# Designing a minibinder for a MaoC-like protein

The target is a MaoC-like domain-containing protein from Gemmataceae.

Target sequence: MSDETLDFEELDIGREWVSGERVVLADDVGAFADLTGDRNPVHLDPEFARTTPFRRCIAHGLLGLGLAGGLVWDALPVRPVALLGLREWNFRAPIFLGDVIRTRVTVQEKELQGRGRRGVVAWRVEILSQDGRVVQEGVMTMLIPTARRVANGQTTADAA

Starting binder: MNFYGLTGEEFRERAELFTALMRLMYEIDELEKAAEEAKAQGKISPETAKALLEAFDRMGLIVMNLLTD

Folding the sequences together gives this model.
């Protein structure tokens, strides 16, 4: 009995996990701009940002999503096979440079596939700012092993 | 796994294997559906359908083990 990794069957609808915190730094935004080519001055130029409704530089929305992926991965009690998709991702509020974010991940839906050989979990994911406000949210779908894989006689020694 | 220790060719081969296993995972589902339909239509015997479904299930479990390895 392992308390570090859960199987699909152990994931109850409505259970949630909360990640550790991550400070969103100017260096993160700069690196994301370099990586992706998205150099919109609202992210990089304080003087330009002052002319926008935000008044300050904001992180790229997709940087927020990317950071959420890492935070989710570290918070989950499972070893997913694959991220399968994203559904209905919403950018509710800006993330300002210096903000502290974390994710809250909730089991929203689950479905057995392949006659129970595997499952798909739809995780509701919420990015929270330091004041508890939801700044982004949506659903990540992931392929999760089931006990049928673990219960196969050839896998119990290797599952740890 | 250390990605910095892999050549471009080694990385590509591992990605191709993963993709193939994911495809096979879904194709086994389709074969199981086809066997059930053939049985229901009388096109194969119940004994043949049982043998096929058992073989496909073993294959599906092997694929899952490889994907989670």
């Amino acid at each position: 009995m392992s308390d570090e990794t859960l199987d699909f069957e152990e994931l109850d609808i409505g259970r949630e996990w909360v990640s550790g915190e991550r400070v969103v730094l100017a260096d993160d935004v700069g690196a994301f701009a370099d990586l992706t080519g998205d150099r919109n001055p609202v992210h990089l130029d304080p003087e330009f940002a002052r002319t926008t409704p935000f008044r300050r530089c904001i992180a790229h929305g997709l940087l927020g999503l990317g950071l959420a992926g890492g935070l989710v991965w570290d918070a989950l009690p499972v070893r997913p096979v694959a991220l399968l998709g994203l559904r209905e991702w919403n950018f509710r509020a800006p993330i300002f440079l210096g903000d502290v974010i974390r994710t809250r991940v909730t089991v929203q839906e689950k479905e057995l596939q392949g006659r129970g050989r595997r499952g798909v979990v739809a995780w509701r994911v919420e990015i929270l700012s330091q004041d508890g406000r939801v700044v982004q949210e949506g659903v990540m779908t992931m392929l999760i092993p089931t006990a049928r894989r673990v219960a196969n006689g050839q896998t119990t020694a290797d599952a740890a | 796994m250390n990605f910095y220790g892999l050549t471009g060719e080694e990385f590509r081969e591992r990605a191709e294997l993963f993709t193939a296993l994911m495809r096979l995972m879904y194709e086994i589902d389709e074969l199981e559906k086809a066997a059930e339909e053939a049985k229901a239509q009388g096109k194969i015997s119940p004994e043949t359908a049982k043998a096929l479904l058992e073989a496909f299930d073993r294959m599906g479990l092997i694929v899952m083990n490889l994907l989670t390895d």

Every structure and outcome here is a computational prediction, and none comes from an assay.

## Helix 2 and the target's tail

Changing binder Asn65 to Glu is predicted to strengthen binding over the starting design. In helix 2, Asn65 rests against target Thr155, whereas Glu65 lies against target Val150 and hydrogen-bonds to its backbone. Binder Leu61 and Ile62 also meet Val150, suggesting that the longer side chain helps secure this loop. This mutant becomes the reference, the design that subsequent changes build on and are compared with.

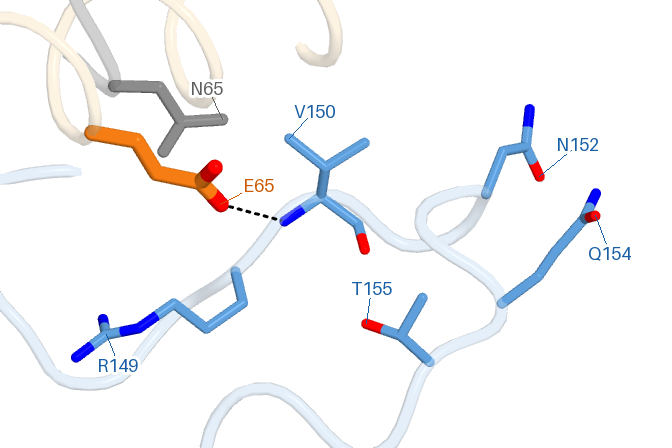
Asn65 to Glu near target Arg149, Val150 and Thr155, with the old side chain gray, the new one orange and target residues blue. Dashes in these pictures mark polar contacts in a single prediction; only those that persist from model to model count as bonds in the text.

The mutant combining Ile28 to Leu, Glu32 to Pro and Leu67 to Gln is predicted to have much lower affinity, and it finds no reliable pose. In the reference, Glu32 forms a salt bridge with target Arg117, Leu67 covers target Val81, and Ile28 only grazes Arg117. Proline removes a charge and may distort helix 1, while glutamine puts a polar group against a hydrophobic residue. Either could be costly.

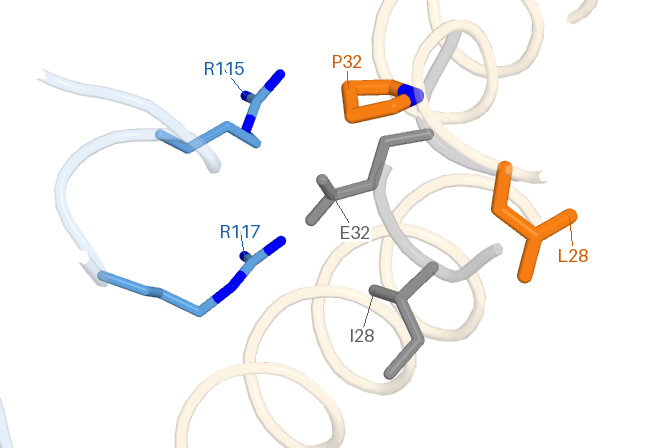
Glu32 to Pro and Ile28 to Leu, overlaid on the earlier pose beside target Arg115 and Arg117.

Together, Leu53 to Val, Asp57 to Pro and Glu65 to Leu produce far looser predicted binding, again without a dependable pose. Leu53 has little contact to lose, but Asp57 pairs with target Arg117 and Arg148. Proline cannot replace that charge and fits poorly within a helix, and leucine's side chain cannot hydrogen-bond to target Val150.

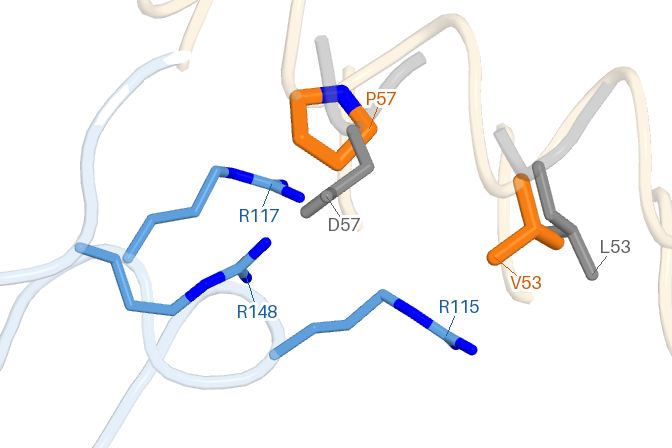
Asp57 to Pro and Leu53 to Val, superimposed on the earlier pose near target Arg115, Arg117 and Arg148.

If the binder takes Met25 to Gln, Leu61 to Thr and Ile62 to Met, it is expected to bind much more weakly. Its placement becomes uncertain. In the reference, Met25 lies against target Arg118 and Leu143, Leu61 sits among target Arg117, Arg148, Arg149 and Val150, and Ile62 touches Val150. Losing hydrophobic surface on both helices is a plausible cause.

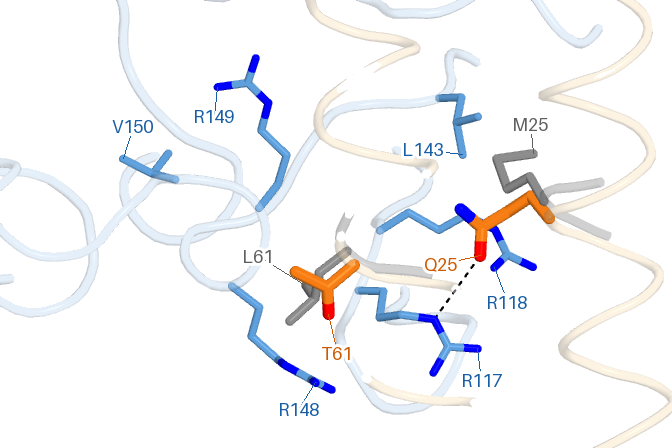
Leu61 to Thr and Met25 to Gln, with target Arg117, Arg118, Leu143 and Arg148 to Val150.

Leu61 to Gln alone is predicted to lower affinity. Glutamine stays against target Arg117 but leaves Arg148, Arg149 and Val150, and binder Glu65 loses its hydrogen bond to Val150. Arginine has a hydrocarbon stem beneath its charged tip, so leucine probably suits this spot by nestling among those stems and the valine. The reference still carries only Asn65 to Glu.

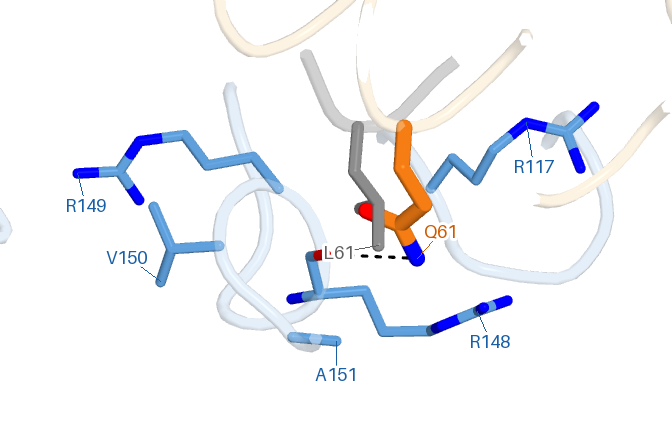
Leu61 to Gln among target Arg117, Arg148, Arg149 and Val150.

## Around the target's Arg115 loop

Pairing Glu32 to Asp with Leu66 to Ile produces tighter predicted binding. Glu32 touches target Arg115 but forms its salt bridge with Arg117, while the shorter Asp32 pairs with both. Binder Leu53 now meets Arg115 with a backbone hydrogen bond, as binder Glu36 lets go of it. Position 66 makes no lasting target contact either way, which points toward the aspartate without isolating it. Both changes enter the reference.

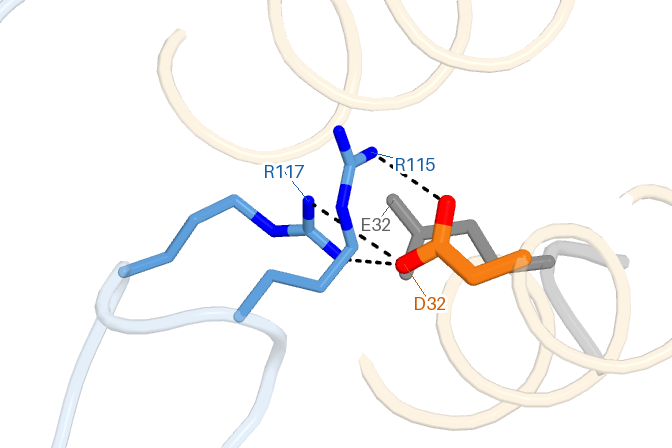
Glu32 to Asp beside target Arg115 and Arg117.

With Leu53 to Trp and Asp57 to Gln, the binder is predicted to bind far less strongly. Trp53 still touches target Arg115, but its backbone no longer hydrogen-bonds there. Gln57 offers hydrogen bonds to Arg117 and the Arg115 backbone in place of salt bridges to Arg117 and Arg148. A neutral amide may be a poor substitute in such positive surroundings, though the bulky tryptophan could share the blame.

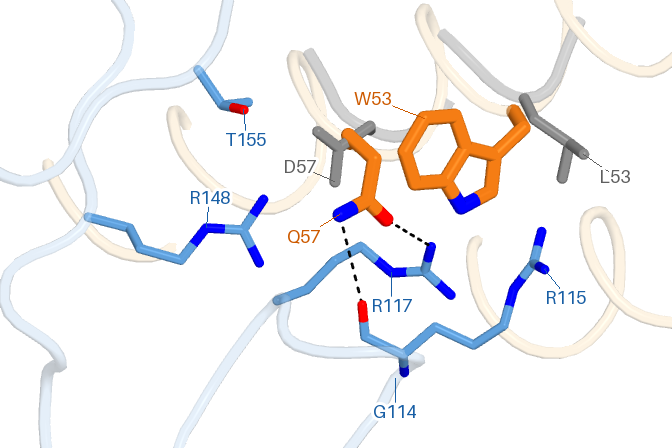
Asp57 to Gln and Leu53 to Trp near target Arg115, Arg117 and Arg148.

The combination of Tyr4 to Lys, Thr19 to Asn and Thr68 to Ala is modelled as affinity-enhancing. Positions 4 and 19 have no persistent target contact before or after. Ala68 stays against target Pro145 but gives up the backbone hydrogen bond that Thr68 makes to target Arg79, while binder Phe18 settles against target Val81. These contacts do not clearly explain the gain. All three changes carry forward.

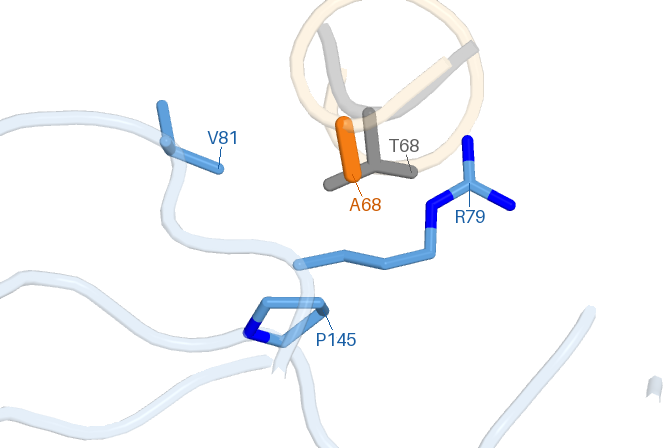
Thr68 to Ala with target Arg79, Val81 and Pro145.

Ile28 to Met, Asp32 to Trp and Glu65 to Leu, set against this reference, give much looser computed binding. Position 28 remains marginal. Trp32 leans on target Arg115 without the salt bridges to Arg115 and Arg117, and Leu65 touches target Arg149 without the hydrogen bond to Val150. Nonpolar contact seems unable to make up for the missing acids.

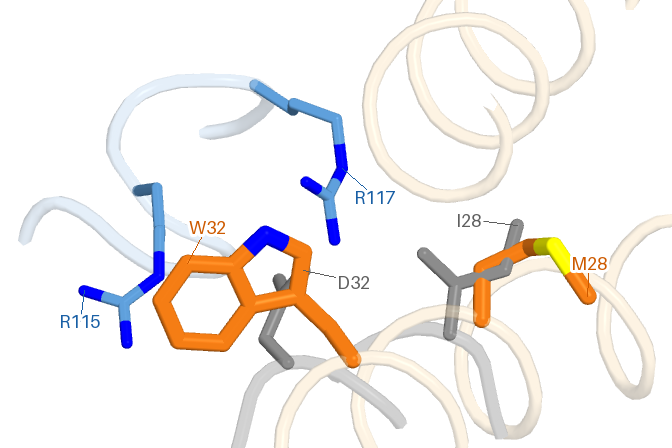
Asp32 to Trp and Ile28 to Met beside target Arg115 and Arg117.

Changing Asp32 to Gly and Glu65 to Asp is expected to weaken binding. Glycine has no side chain to engage target Arg115 or Arg117, and binder Leu53 also loses Arg115, although Glu36 picks it up. Asp65 keeps the charge but only brushes target Arg149 and Val150. Reach may therefore matter at 65, though the glycine clouds the comparison.

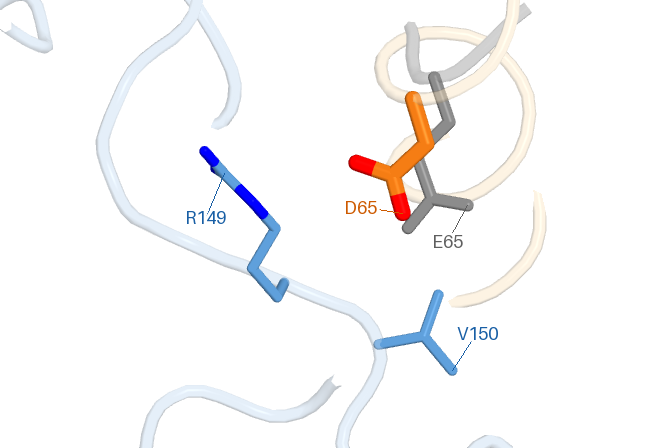
Glu65 to Asp near target Arg149 and Val150.

## Helix 1 and the target's strands

The mutant with Phe18 to Tyr, Asp29 to Arg and Phe56 to Tyr is predicted to be strongly affinity-lowering, and it has no trustworthy pose. In the reference, Phe18 rests on target Val81, Phe56 skims target Arg117, and Asp29 forms salt bridges with Arg117 and Arg118. Putting a positive charge beside those arginines is the likeliest problem.

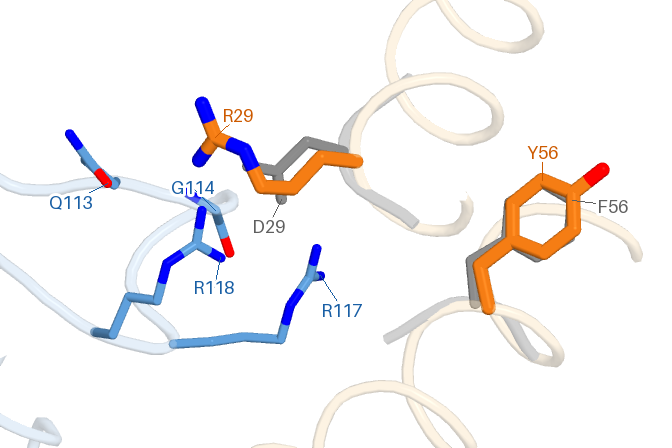
Asp29 to Arg and Phe56 to Tyr, laid onto the earlier pose near target Arg117 and Arg118.

Asp29 to Ser, on its own, produces far looser predicted binding. Serine hydrogen-bonds to target Arg118, but the salt bridges to Arg117 and Arg118 disappear, as does the one between binder Asp32 and target Arg115. This is the clearest sign that position 29 needs a negative charge and that polarity alone falls short.

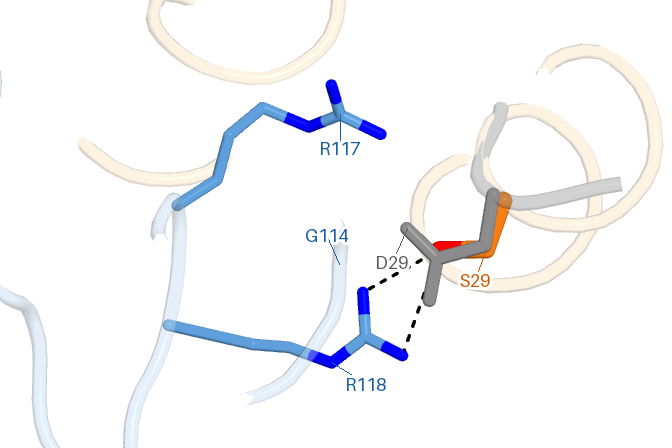
Asp29 to Ser with target Arg117 and Arg118.

If Tyr26 is changed to Asp, the binder is predicted to bind less strongly. The tyrosine makes only glancing contact with target Leu84 and Arg118, and aspartate merely grazes Arg118, forming no salt bridge. The contacts explain little here, but an extra acid near an arginine is evidently no guarantee of improvement.

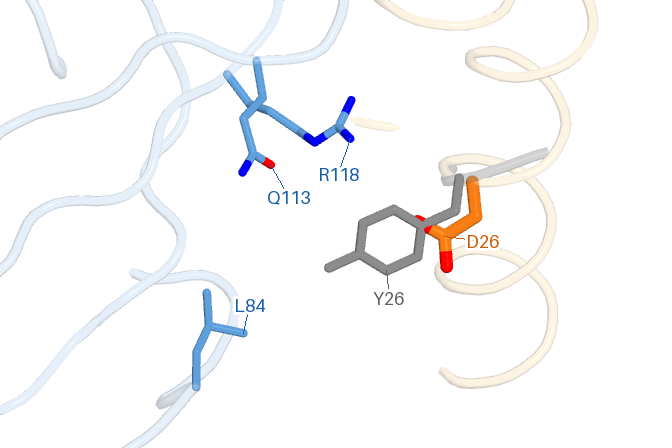
Tyr26 to Asp near target Leu84 and Arg118.

Combining Met22 to Phe, Met25 to Gln and Ala68 to Ser is modelled as affinity-lowering. Both methionines lie against target Leu143. Phe22 instead meets target Val81 and Ala82, and Gln25 leaves Leu143 while hydrogen-bonding to Arg118. Ser68 keeps target Pro145 and adds a hydrogen bond to Arg79. Uncovering the hydrophobic Leu143 may cost more than these new bonds return.

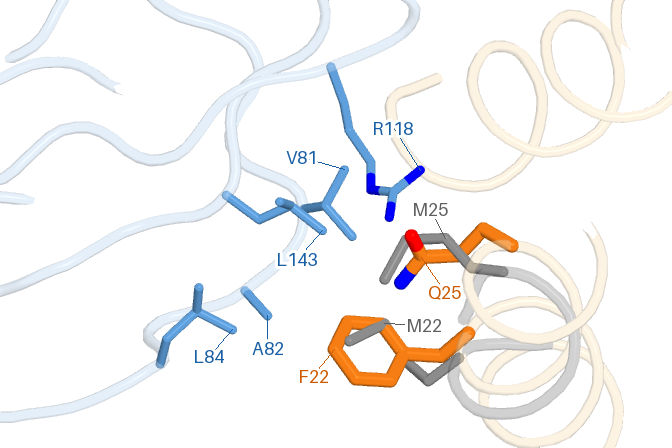
Met22 to Phe and Met25 to Gln with target Val81, Ala82, Arg118 and Leu143.

## Helix 2 along the arginines

Ile28 to Val with Leu53 to His gives looser predicted binding than the reference. Position 28 hardly reaches target Arg117 in either form. His53 touches target Arg115 but lacks the backbone hydrogen bond, and binder Phe18 and Met22 lose target Val81 and Leu143. Since histidine has the same backbone as leucine, a small shift in how the binder sits may be responsible.

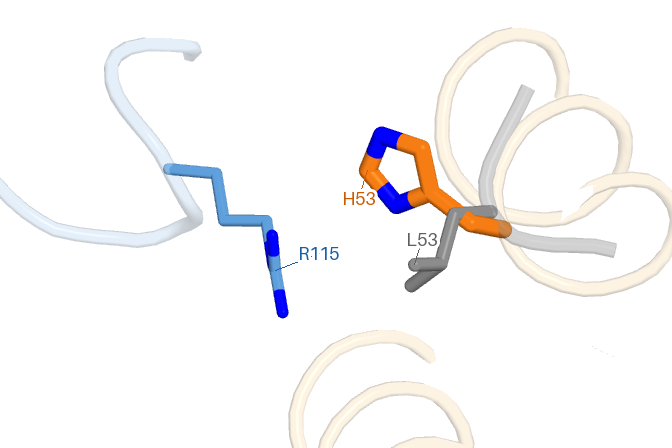
Leu53 to His beside target Arg115.

Given Leu53 to Gln, Glu65 to Lys and Asp69 to Glu, the binder is expected to bind much more weakly. Gln53 also touches target Arg115 without the backbone hydrogen bond. Lys65 loses its hold on target Arg149 and Val150, perhaps repelled by the nearby arginines, and binder Met64 leaves target Pro145. Position 69, at the binder's tip, makes no regular contact in either form.

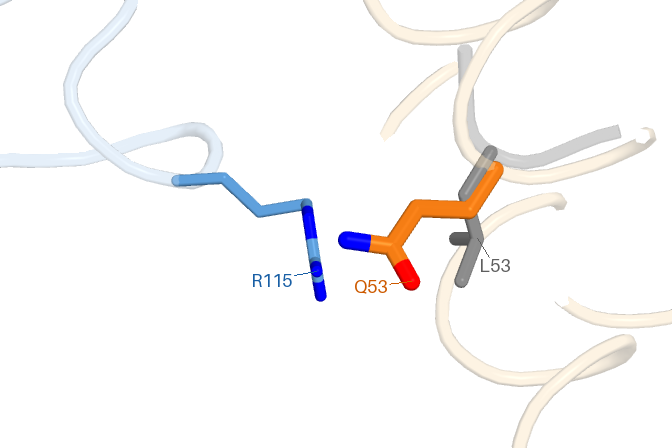
Leu53 to Gln beside target Arg115.

The set Phe18 to Tyr, Ile28 to Glu and Asp57 to Glu is predicted to lower affinity sharply. Tyr18 trades packing against target Val81 for a hydrogen bond to its backbone, and Glu28 gains a salt bridge with target Arg117. Glu57 keeps Arg148 but swaps Arg117 for Arg115. Meanwhile, binder Met22 loses target Leu143, and Glu65 loses Arg149 and Val150. The new polar contacts appear to come at the expense of the wider fit.

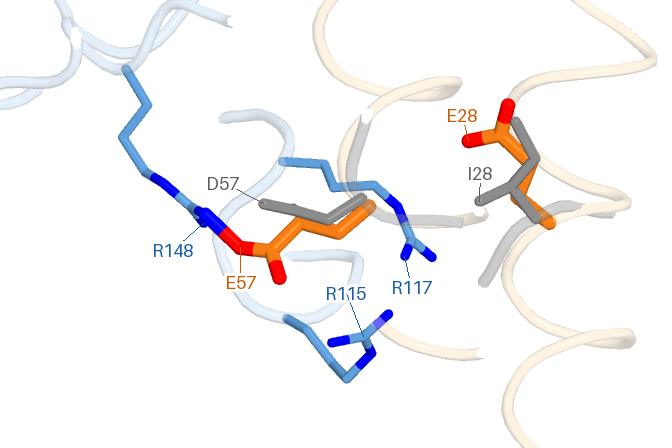
Asp57 to Glu and Ile28 to Glu among target Arg115, Arg117 and Arg148.

## What this target wants

The best design overall carries Tyr4 to Lys, Thr19 to Asn, Glu32 to Asp, Asn65 to Glu, Leu66 to Ile and Thr68 to Ala. It is predicted to bind far better than the start, with a confidently modelled interface.

Final binder: MNFKGLTGEEFRERAELFNALMRLMYEIDELDKAAEEAKAQGKISPETAKALLEAFDRMGLIVMEILAD

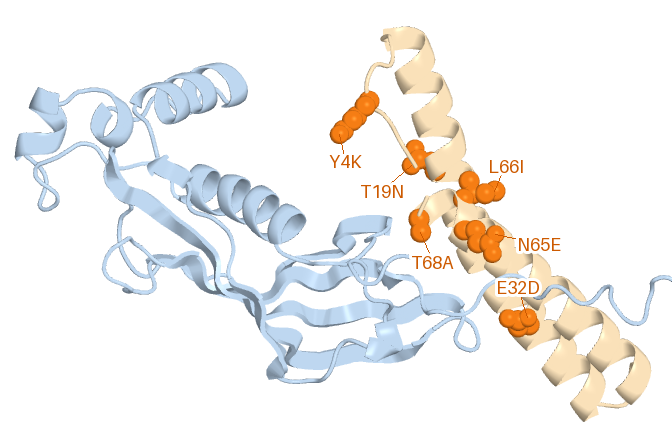
The final complex, with the target pale blue, the binder pale orange and side chains that differ from the start as orange spheres.

The predictions favor well-placed acids facing the target's arginines: binder Asp29 for Arg117 and Arg118, Asp32 for Arg115 and Arg117, and Asp57 for Arg117 and Arg148. At binder position 65 they favor glutamate, which reaches the backbone of target Val150. Single changes support Asp29 and Glu65, while the evidence for Asp32 and Asp57 comes from combinations.

Around these charges, the predictions favor hydrophobic side chains. Binder Leu61, also tested alone, lies among the arginine stems and joins Ile62 on target Val150, while Leu53 sits against target Arg115. Binder Phe18 and Leu67 cover target Val81, Met22 and Met25 cover target Leu143, and Met64 and Ala68 meet target Pro145.

The changes to avoid, on these predictions, are those that neutralize or reverse the key acids, put proline inside a helix, or make the hydrophobic contacts polar. Extra acids at 26 or 28 bring no predicted benefit in the mutants tried, so placement seems to matter as much as charge.